The target is a DUF6188 family protein from Curtobacterium.

Target sequence: MAEVSVEDVPLRLAGETVDAIWVDHMLRLLFSSGATVGLECPFTFGASADSSNVFDPDGDKAALAPLLRLHTVSATKAFVKGSVLTIEFADGAYLSAGPDPAFESWHYTGPETPPNRIIIMPGGDPAIWLQEAE

Starting minibinder: SELDRVLPRMQASLPELRAELAAAGQPVSLKVYLARRGIFRVLFAPAEPSDRVDAERVKDHIRRFFRERFGVDVLVIGPNDPHR

Co-folded model of the target and the binder:
């Protein structure tokens, strides 16, 4: 049985536009492909990798206002390395979400039926659903 | 905290839960972990890709197991469930 890695899951994000941004106890990005990314723990966002701040989805909601710039913006690149999700956007913005030692940190749900999924459990331990083709 | 103390016991109970489900014709793999706001999440999938499970029966069994043995409510997420 082949071992499945988070990096093997095809992300349906690059070339897709952020259609909606939801904030409750987490921040969710809904992409035009139907894929979603959910961020439950503090994450990094800004105008570039070098010009970024940390945001807490379950902290002061008003502090999340800068994330609203993403609505209608397309992702140009998206990848996972070492349980860290990185998304680069067409306007230059950069988002990165890494593991949290105590809690689930981020998840990805693809547009497939049934969906491909990544859930990053505490400590960066991934739970993966990878759709069988055909 | 109390949540940090009960989680290892919940994790240690997974082999028993898995065996109960398999005996009921519902072979699954299981993980349990903590999310923010004190939420326990339990993930399941068919134990092998070819296994077929009744998702609603699996969820009910998992919820009952943790409620009865640990007094905790869990959010159960299967392969086709929305993340919550």
């Amino acid at each position: 049985m082949a071992e499945v890695s988070v990096e093997d899951v095809p992300l349906r994000l690059a070339g897709e536009t952020v259609d909606a941004i939801w904030v409750d106890h987490m921040l969710r990005l809904l992409f035009s492909s139907g894929a979603t990314v959910g961020l439950e723990c503090p994450f990094t966002f800004g105008a570039s990798a070098d010009s970024s701040n940390v945001f807490d989805p379950d902290g002061d909601k008003a502090a999340l206002a800068p994330l609203l710039r993403l609505h209608t913006v397309s992702a140009t690149k998206a990848f996972v390395k070492g349980s860290v999700l990185t998304i680069e956007f067409a306007d230059g913005a950069y988002l990165s979400a890494g593991p949290d030692p105590a809690f689930e940190s981020w998840h990805y749900t693809g547009p497939e039926t049934p969906p491909n999924r990544i859930i990053i459990m505490p400590g960066g331990d991934p739970a993966i659903w990878l759709q069988e083709a055909e | 905290s109390e949540l940090d103390r009960v989680l290892p016991r919940m994790q240690a109970s997974l082999p028993e839960l898995r065996a109960e489900l398999a005996a009921a014709g519902q072979p699954v793999s299981l993980k349990v972990y903590l999310a923010r706001r004190g939420i326990f999440r339990v993930l399941f999938a068919p134990a092998e890709p070819s296994d077929r499970v009744d998702a609603e029966r699996v969820k009910d069994h998992i919820r009952r197991f943790f409620r009865e043995r640990f007094g905790v409510d869990v959010l159960v997420i299967g392969p086709n469930d929305p993340h919550r």

All structures and binding effects described here are predicted by computation, and none has been measured.

Trial 1, R41->Y/L43->H, comes out far behind the starting design, the first reference, in the prediction. Both positions lie on the binder's second strand, where R41 forms salt bridges with target E40 and E104, and L43 rests against target I119 and W129. The variant cannot be placed reliably, plausibly because it removes a complementary charge and puts a polar ring on a hydrophobic patch.

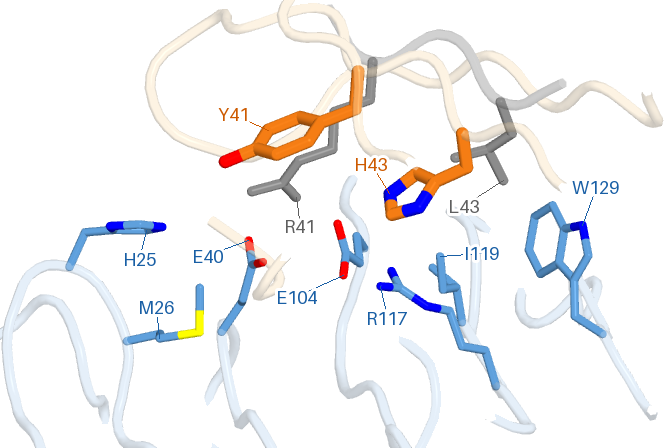
R41->Y/L43->H near target E40, E104, I119 and W129, with old side chains gray, new ones orange and target residues blue. Throughout, dashed lines are the polar contacts of just the one model drawn; a bond that most other predictions lack is treated as absent in the text.

Trial 2, Y33->I/R37->Y, is predicted to be severely damaging. In the reference, Y33 on the first strand hydrogen-bonds to target E104 and lies against M121 and P122, while R37 in the following loop leans on target H25 and pairs with D58. No dependable binding mode emerges. Losing the aromatic ring, the charge or both could be responsible.

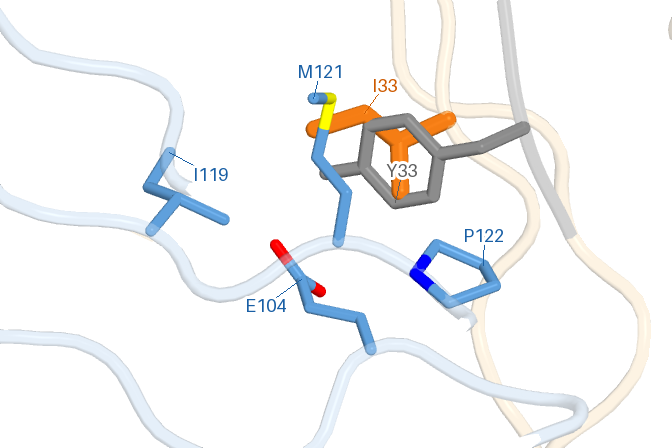
Y33->I beside target E104, I119, M121 and P122.

With L34->Y/A35->S in trial 3, computed binding goes down. The binder's L34 touches target F103 and shares a backbone hydrogen bond with E104, whereas tyrosine keeps neither interaction and only grazes E104 and P122. Serine, like alanine, makes little contact, and binder R36 loses target C41. The larger ring may disturb how the first strand meets the target.

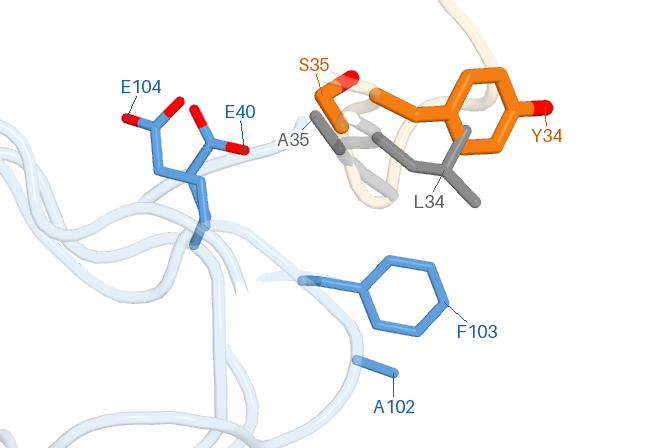
L34->Y/A35->S with target E40, F103 and E104.

Trial 4 introduces I77->E/H83->M, and predicted binding is reduced. Position 77, on the third strand, only skims target R117 and W129 with either side chain. In the binder's tail, methionine keeps the histidine's contacts with target H107 and I119 and adds R117, but gives up the hydrogen bond to E104. New contacts form with target A127 and W129, yet binder L34 loses its hold on F103 and E104, which may outweigh them.

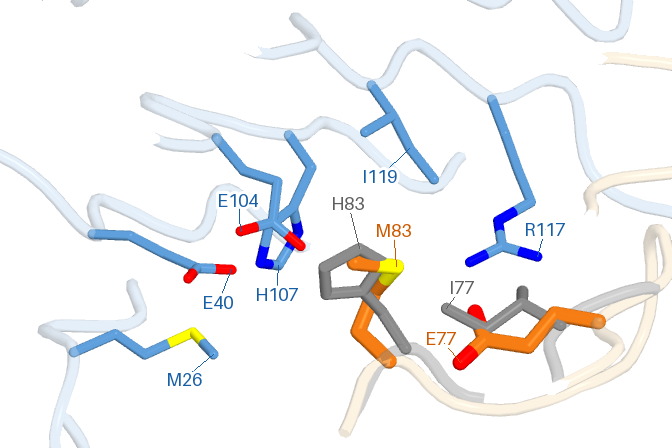
I77->E/H83->M among target E104, H107, R117 and I119.

In trial 5, A35->T/H83->S is predicted to destabilize the complex greatly. Threonine makes only glancing contact with target F103 and E104. Serine meets target T109 and abandons the histidine's partners E104, H107 and I119, while binder L34 again lets go of F103 and E104. Serine is probably too small to cover the surface that histidine occupies.

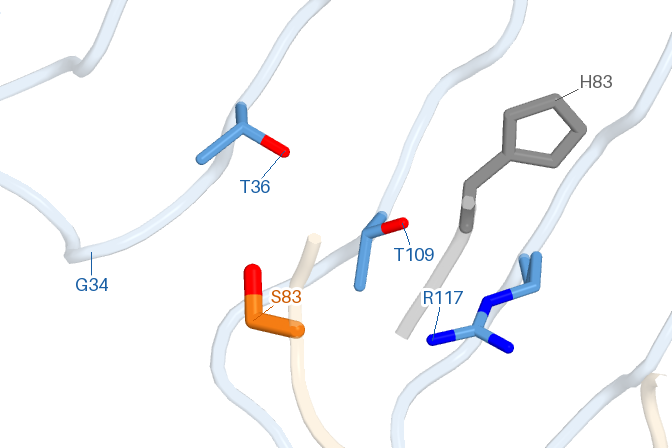
H83->S near target T109 and R117, with the old binder laid onto the new pose.

Computed binding drops steeply in trial 6, R36->N/F44->A. The binder's loop residue R36 hydrogen-bonds to the backbone of target E40, lies along C41 and F103, and forms a salt bridge with D56. Binder F44 hardly reaches target W129. The variant's position is uncertain. A short, neutral asparagine seems unlikely to stand in for arginine, though removing the phenylalanine could also weaken the binder's fold.

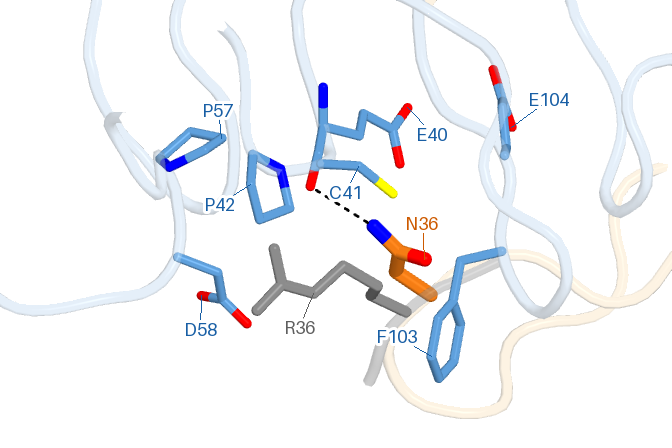
R36->N with target E40, C41, D58 and F103.

Trial 7, Y33->H/D81->Y, falls well behind in the prediction. Histidine offers a smaller, more polar ring where Y33 meets target M121 and P122, and tyrosine adds bulk where the backbone of binder D81 bonds to target R117. The model finds no trustworthy arrangement, so there are no new contacts to show which replacement matters more.

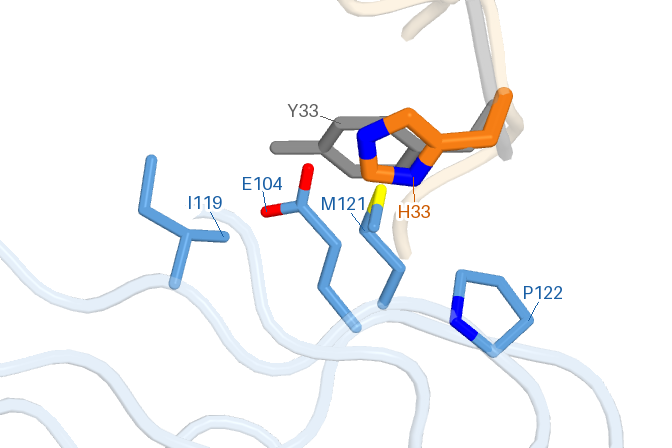
Y33->H next to target E104, M121 and P122.

For trial 8, Y33->F/R41->M, predicted binding is sharply reduced. Phenylalanine still lies against target E104, M121 and P122, but has no hydroxyl to bond with E104. Methionine loses the arginine's salt bridges to target E40 and E104, and binder R37 separates from D58. With the ring's packing preserved, the lost polar interactions are the likelier cause.

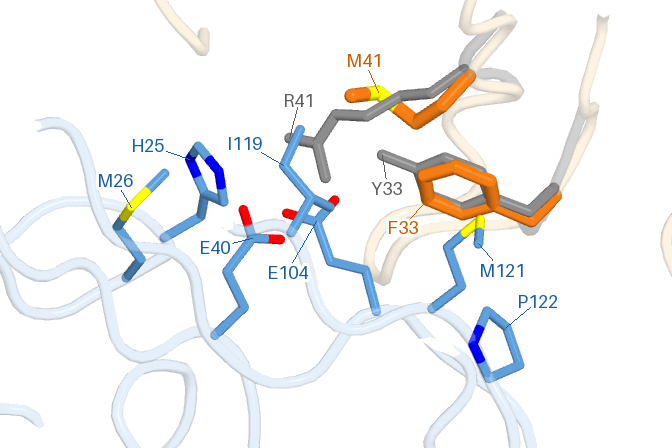
Y33->F/R41->M facing target E40, E104, M121 and P122.

Trial 9, L34->Q/A35->G, is predicted to be damaging. Glutamine preserves the backbone hydrogen bond to target E104 but loses the leucine's contact with F103. Glycine remains at the fringe of the interface, and binder R36 gains contact with target E40. The cost may come from reduced hydrophobic contact or from glycine's tendency to loosen a strand.

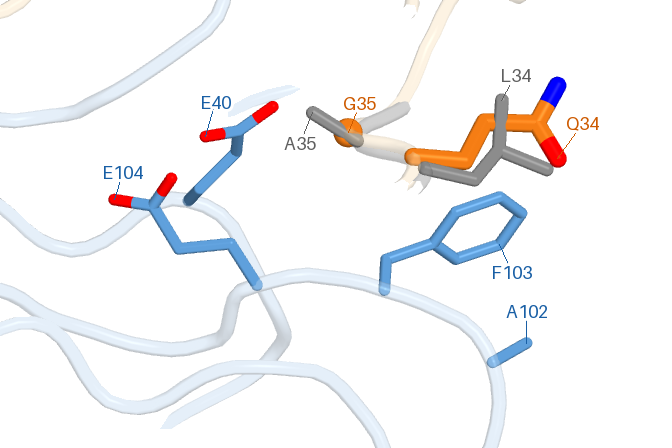
L34->Q/A35->G alongside target E40, F103 and E104.

Trial 10, A35->T/H83->L, comes out ahead in the prediction. Threonine settles against target E104, which alanine only brushes. Leucine keeps the contacts with target H107 and I119, loses the histidine's bond to E104, and bonds to R28 through its backbone. Elsewhere, the backbone of binder R36 bonds to E104 and A45 reaches target W129, while Y33 leaves E104 and L34 leaves F103.

This design differs from trial 5 only at position 83, so leucine is clearly favored over serine there, probably because it covers I119 with a hydrophobic side chain. The gain over the start cannot be divided between the two replacements. Both carry forward in the new reference.

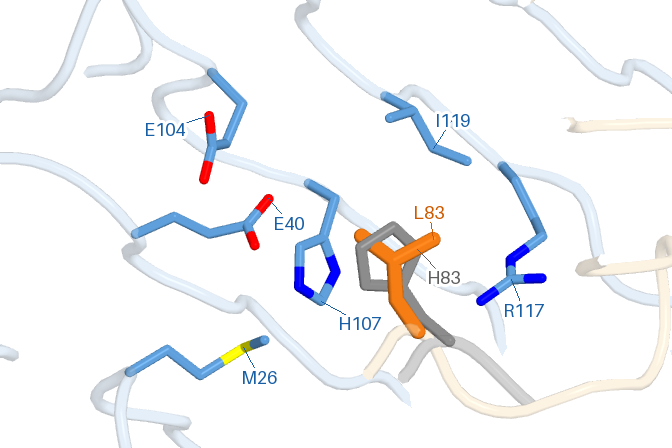
H83->L with target E104, H107, R117 and I119.

In trial 11, Y33->F/T35->N sends computed binding far down. Phenylalanine keeps target M121 but trades P122 for E104 and I119, and asparagine loses the threonine's close fit against E104. Binder R36 and L83 lose their backbone bonds to target E104 and R28, although R41 pairs with E104. Y33 has no hydrogen bond to the target in this reference, so a shift of the first strand is a better guess than the loss of that bond.

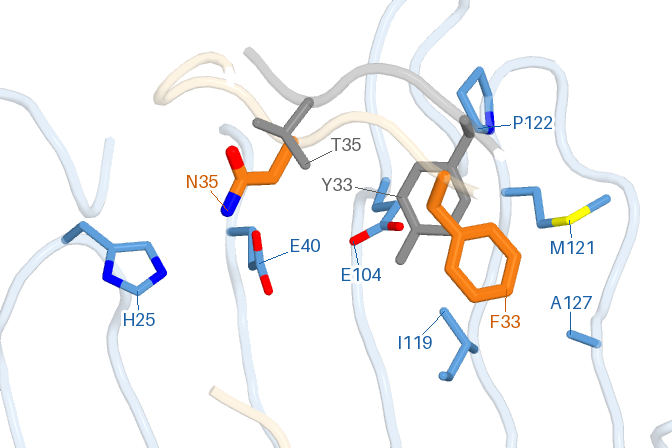
Y33->F/T35->N near target E40, E104, M121 and P122.

Trial 12, F44->M/D81->L, is predicted to destabilize the complex markedly. M44 gains a backbone hydrogen bond to target W129, while L81 touches target P114 and loses the aspartate's backbone bond to R117. The binder shifts as a whole. Its Y33 and R41 engage target E104, but T35 and R36 release it, and A45 leaves W129. Aspartate may help shape the tail so that its backbone can meet R117.

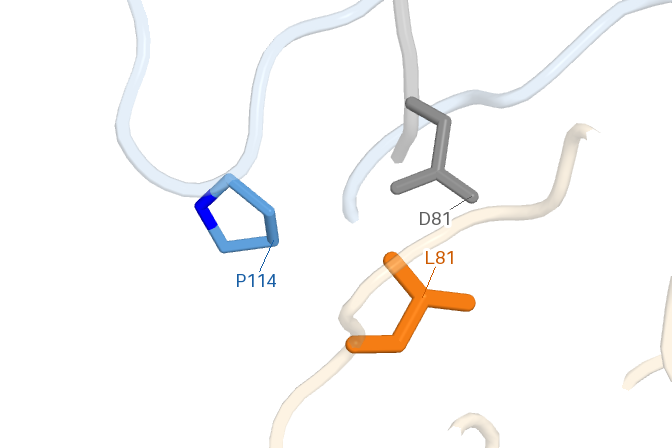
D81->L beside target P114, with the old binder superimposed on the new pose.

The prediction puts trial 13, L34->I/R36->F, far behind. Binder L34 has only slight contact with target E104 and P122 in this reference, whereas R36 engages E40, C41, D56, F103 and E104. The variant has no well-defined placement. Phenylalanine offers neither a charge nor a side-chain hydrogen-bond donor to this acidic region, making it the stronger suspect.

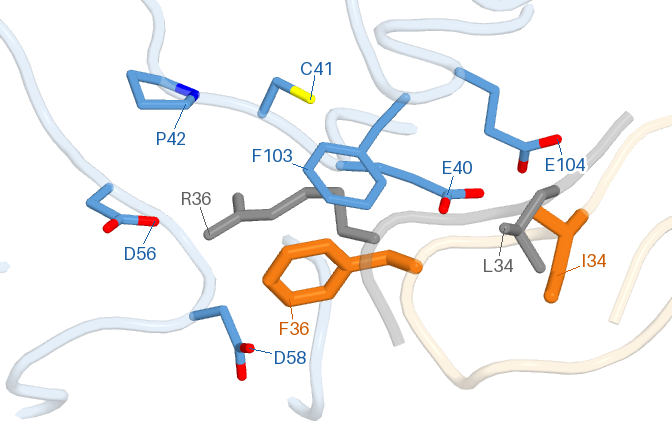
L34->I/R36->F with target E40, C41, D56, F103 and E104.

With R36->K/A45->W in trial 14, predicted binding is improved. Lysine keeps the hydrogen bond to the backbone of target E40, the contact with F103 and its own backbone bond to E104, while exchanging C41 and the D56 salt bridge for contact with D58. On the second strand, W45 meets target W129 as alanine does, and binder P79 moves off that residue. Lysine's similar chemistry and tryptophan's broader surface could both contribute, but neither is tested alone. This design becomes the reference.

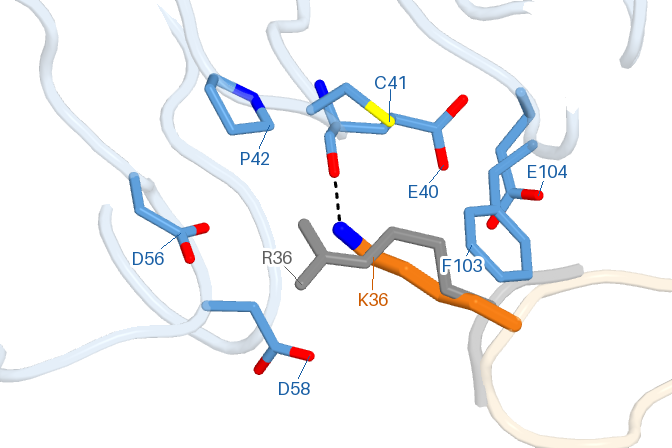
R36->K among target E40, C41, D56, D58 and F103.

Trial 15, L34->A/L43->F, is predicted to be highly damaging. Alanine, like the leucine before it, scarcely meets the target. Phenylalanine keeps target I119 and adds W129, but binder T35 and K36 lose E104, and K36 loses its bond to the E40 backbone. New salt bridges from K36 to target D56 and from R41 to E104 do not compensate. Extra bulk at 43 or lost support at 34 may displace the first strand.

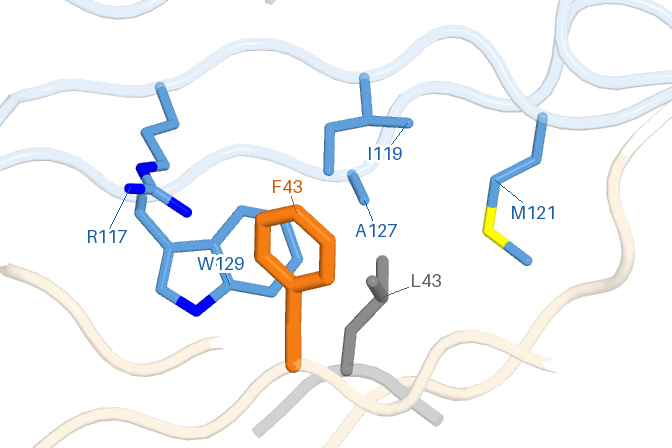
L43->F against target I119, M121 and W129.

In trial 16, K36->L/R84->G, computed binding goes down heavily. Leucine cannot reproduce the lysine's side-chain hydrogen bond to the backbone of target E40, and glycine removes a terminal arginine that only brushes target H25 and R28. The complex is not modelled with confidence. As with asparagine and phenylalanine, the result suggests that position 36 needs a long, positive side chain.

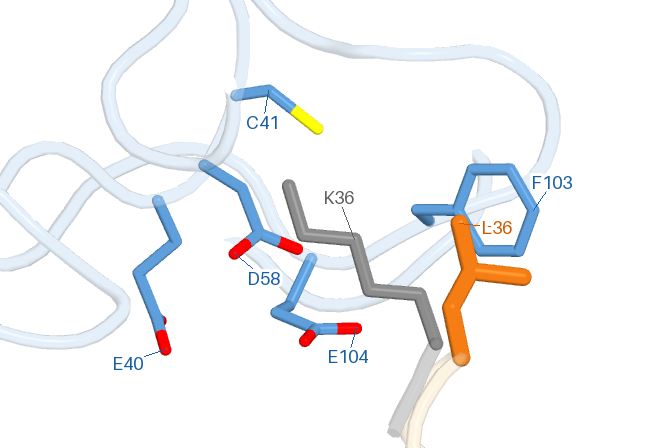
K36->L near target E40, D58 and F103, with the variant laid onto the earlier design's pose.

Trial 17, P49->I/R84->T, comes out behind in the prediction. In a binder loop, isoleucine touches target E132 just as proline does, and threonine remains as loosely associated with target H25 and R28 as arginine. The contacts do not explain the decline.

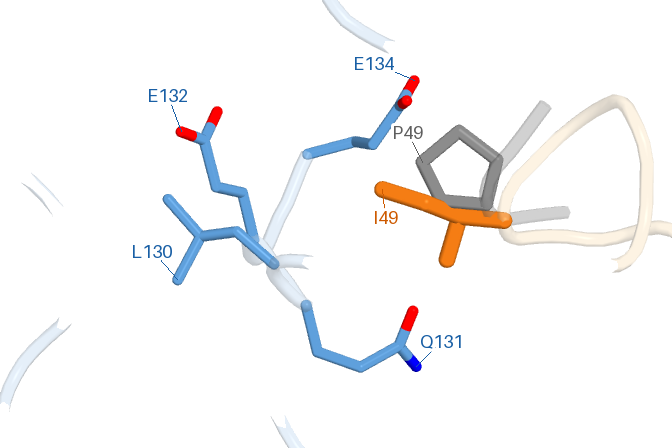
P49->I with target L130, Q131, E132 and E134.

The best design overall is that of trial 14, which carries A35->T/R36->K/A45->W/H83->L. It comes out far ahead of the start in the prediction, and its interface is modelled with confidence.

Final sequence: SELDRVLPRMQASLPELRAELAAAGQPVSLKVYLTKRGIFRVLFWPAEPSDRVDAERVKDHIRRFFRERFGVDVLVIGPNDPLR

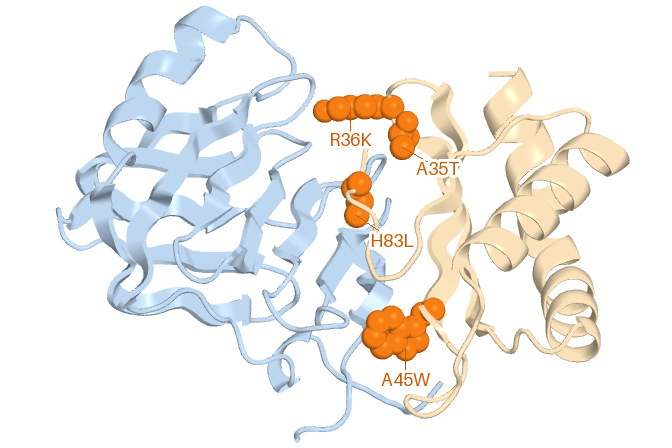
The whole final complex, with the target pale blue, the binder pale orange and side chains that differ from the start as orange spheres.

Against this target, the predictions favor positive side chains facing the acidic residues. These are lysine or arginine at binder position 36, bonding to the backbone of target E40, with R37 opposite D58 and R41 opposite E40. They also favor covering the target's hydrophobic surface, with binder K31 and Y33 on M121, Y33 on P122, L43 on I119, W45 on W129, and L83 on H107 and I119. Binder T35 fits against target E104, and P49 meets E132. Backbone hydrogen bonds from binder K36 to E104, G78 and D81 to R117, and L83 to R28 complete the interface.

The changes to avoid are neutral residues at binder positions 36, 37 and 41, serine at 83, and bulky hydrophobic residues at 81. Every variant that replaces Y33, L34, F44 or L43 also loses predicted binding, even where the original side chain makes little contact. Because replacements come in pairs, most of these preferences remain inferences, and a new local contact is worth checking against what the rest of the interface gives up.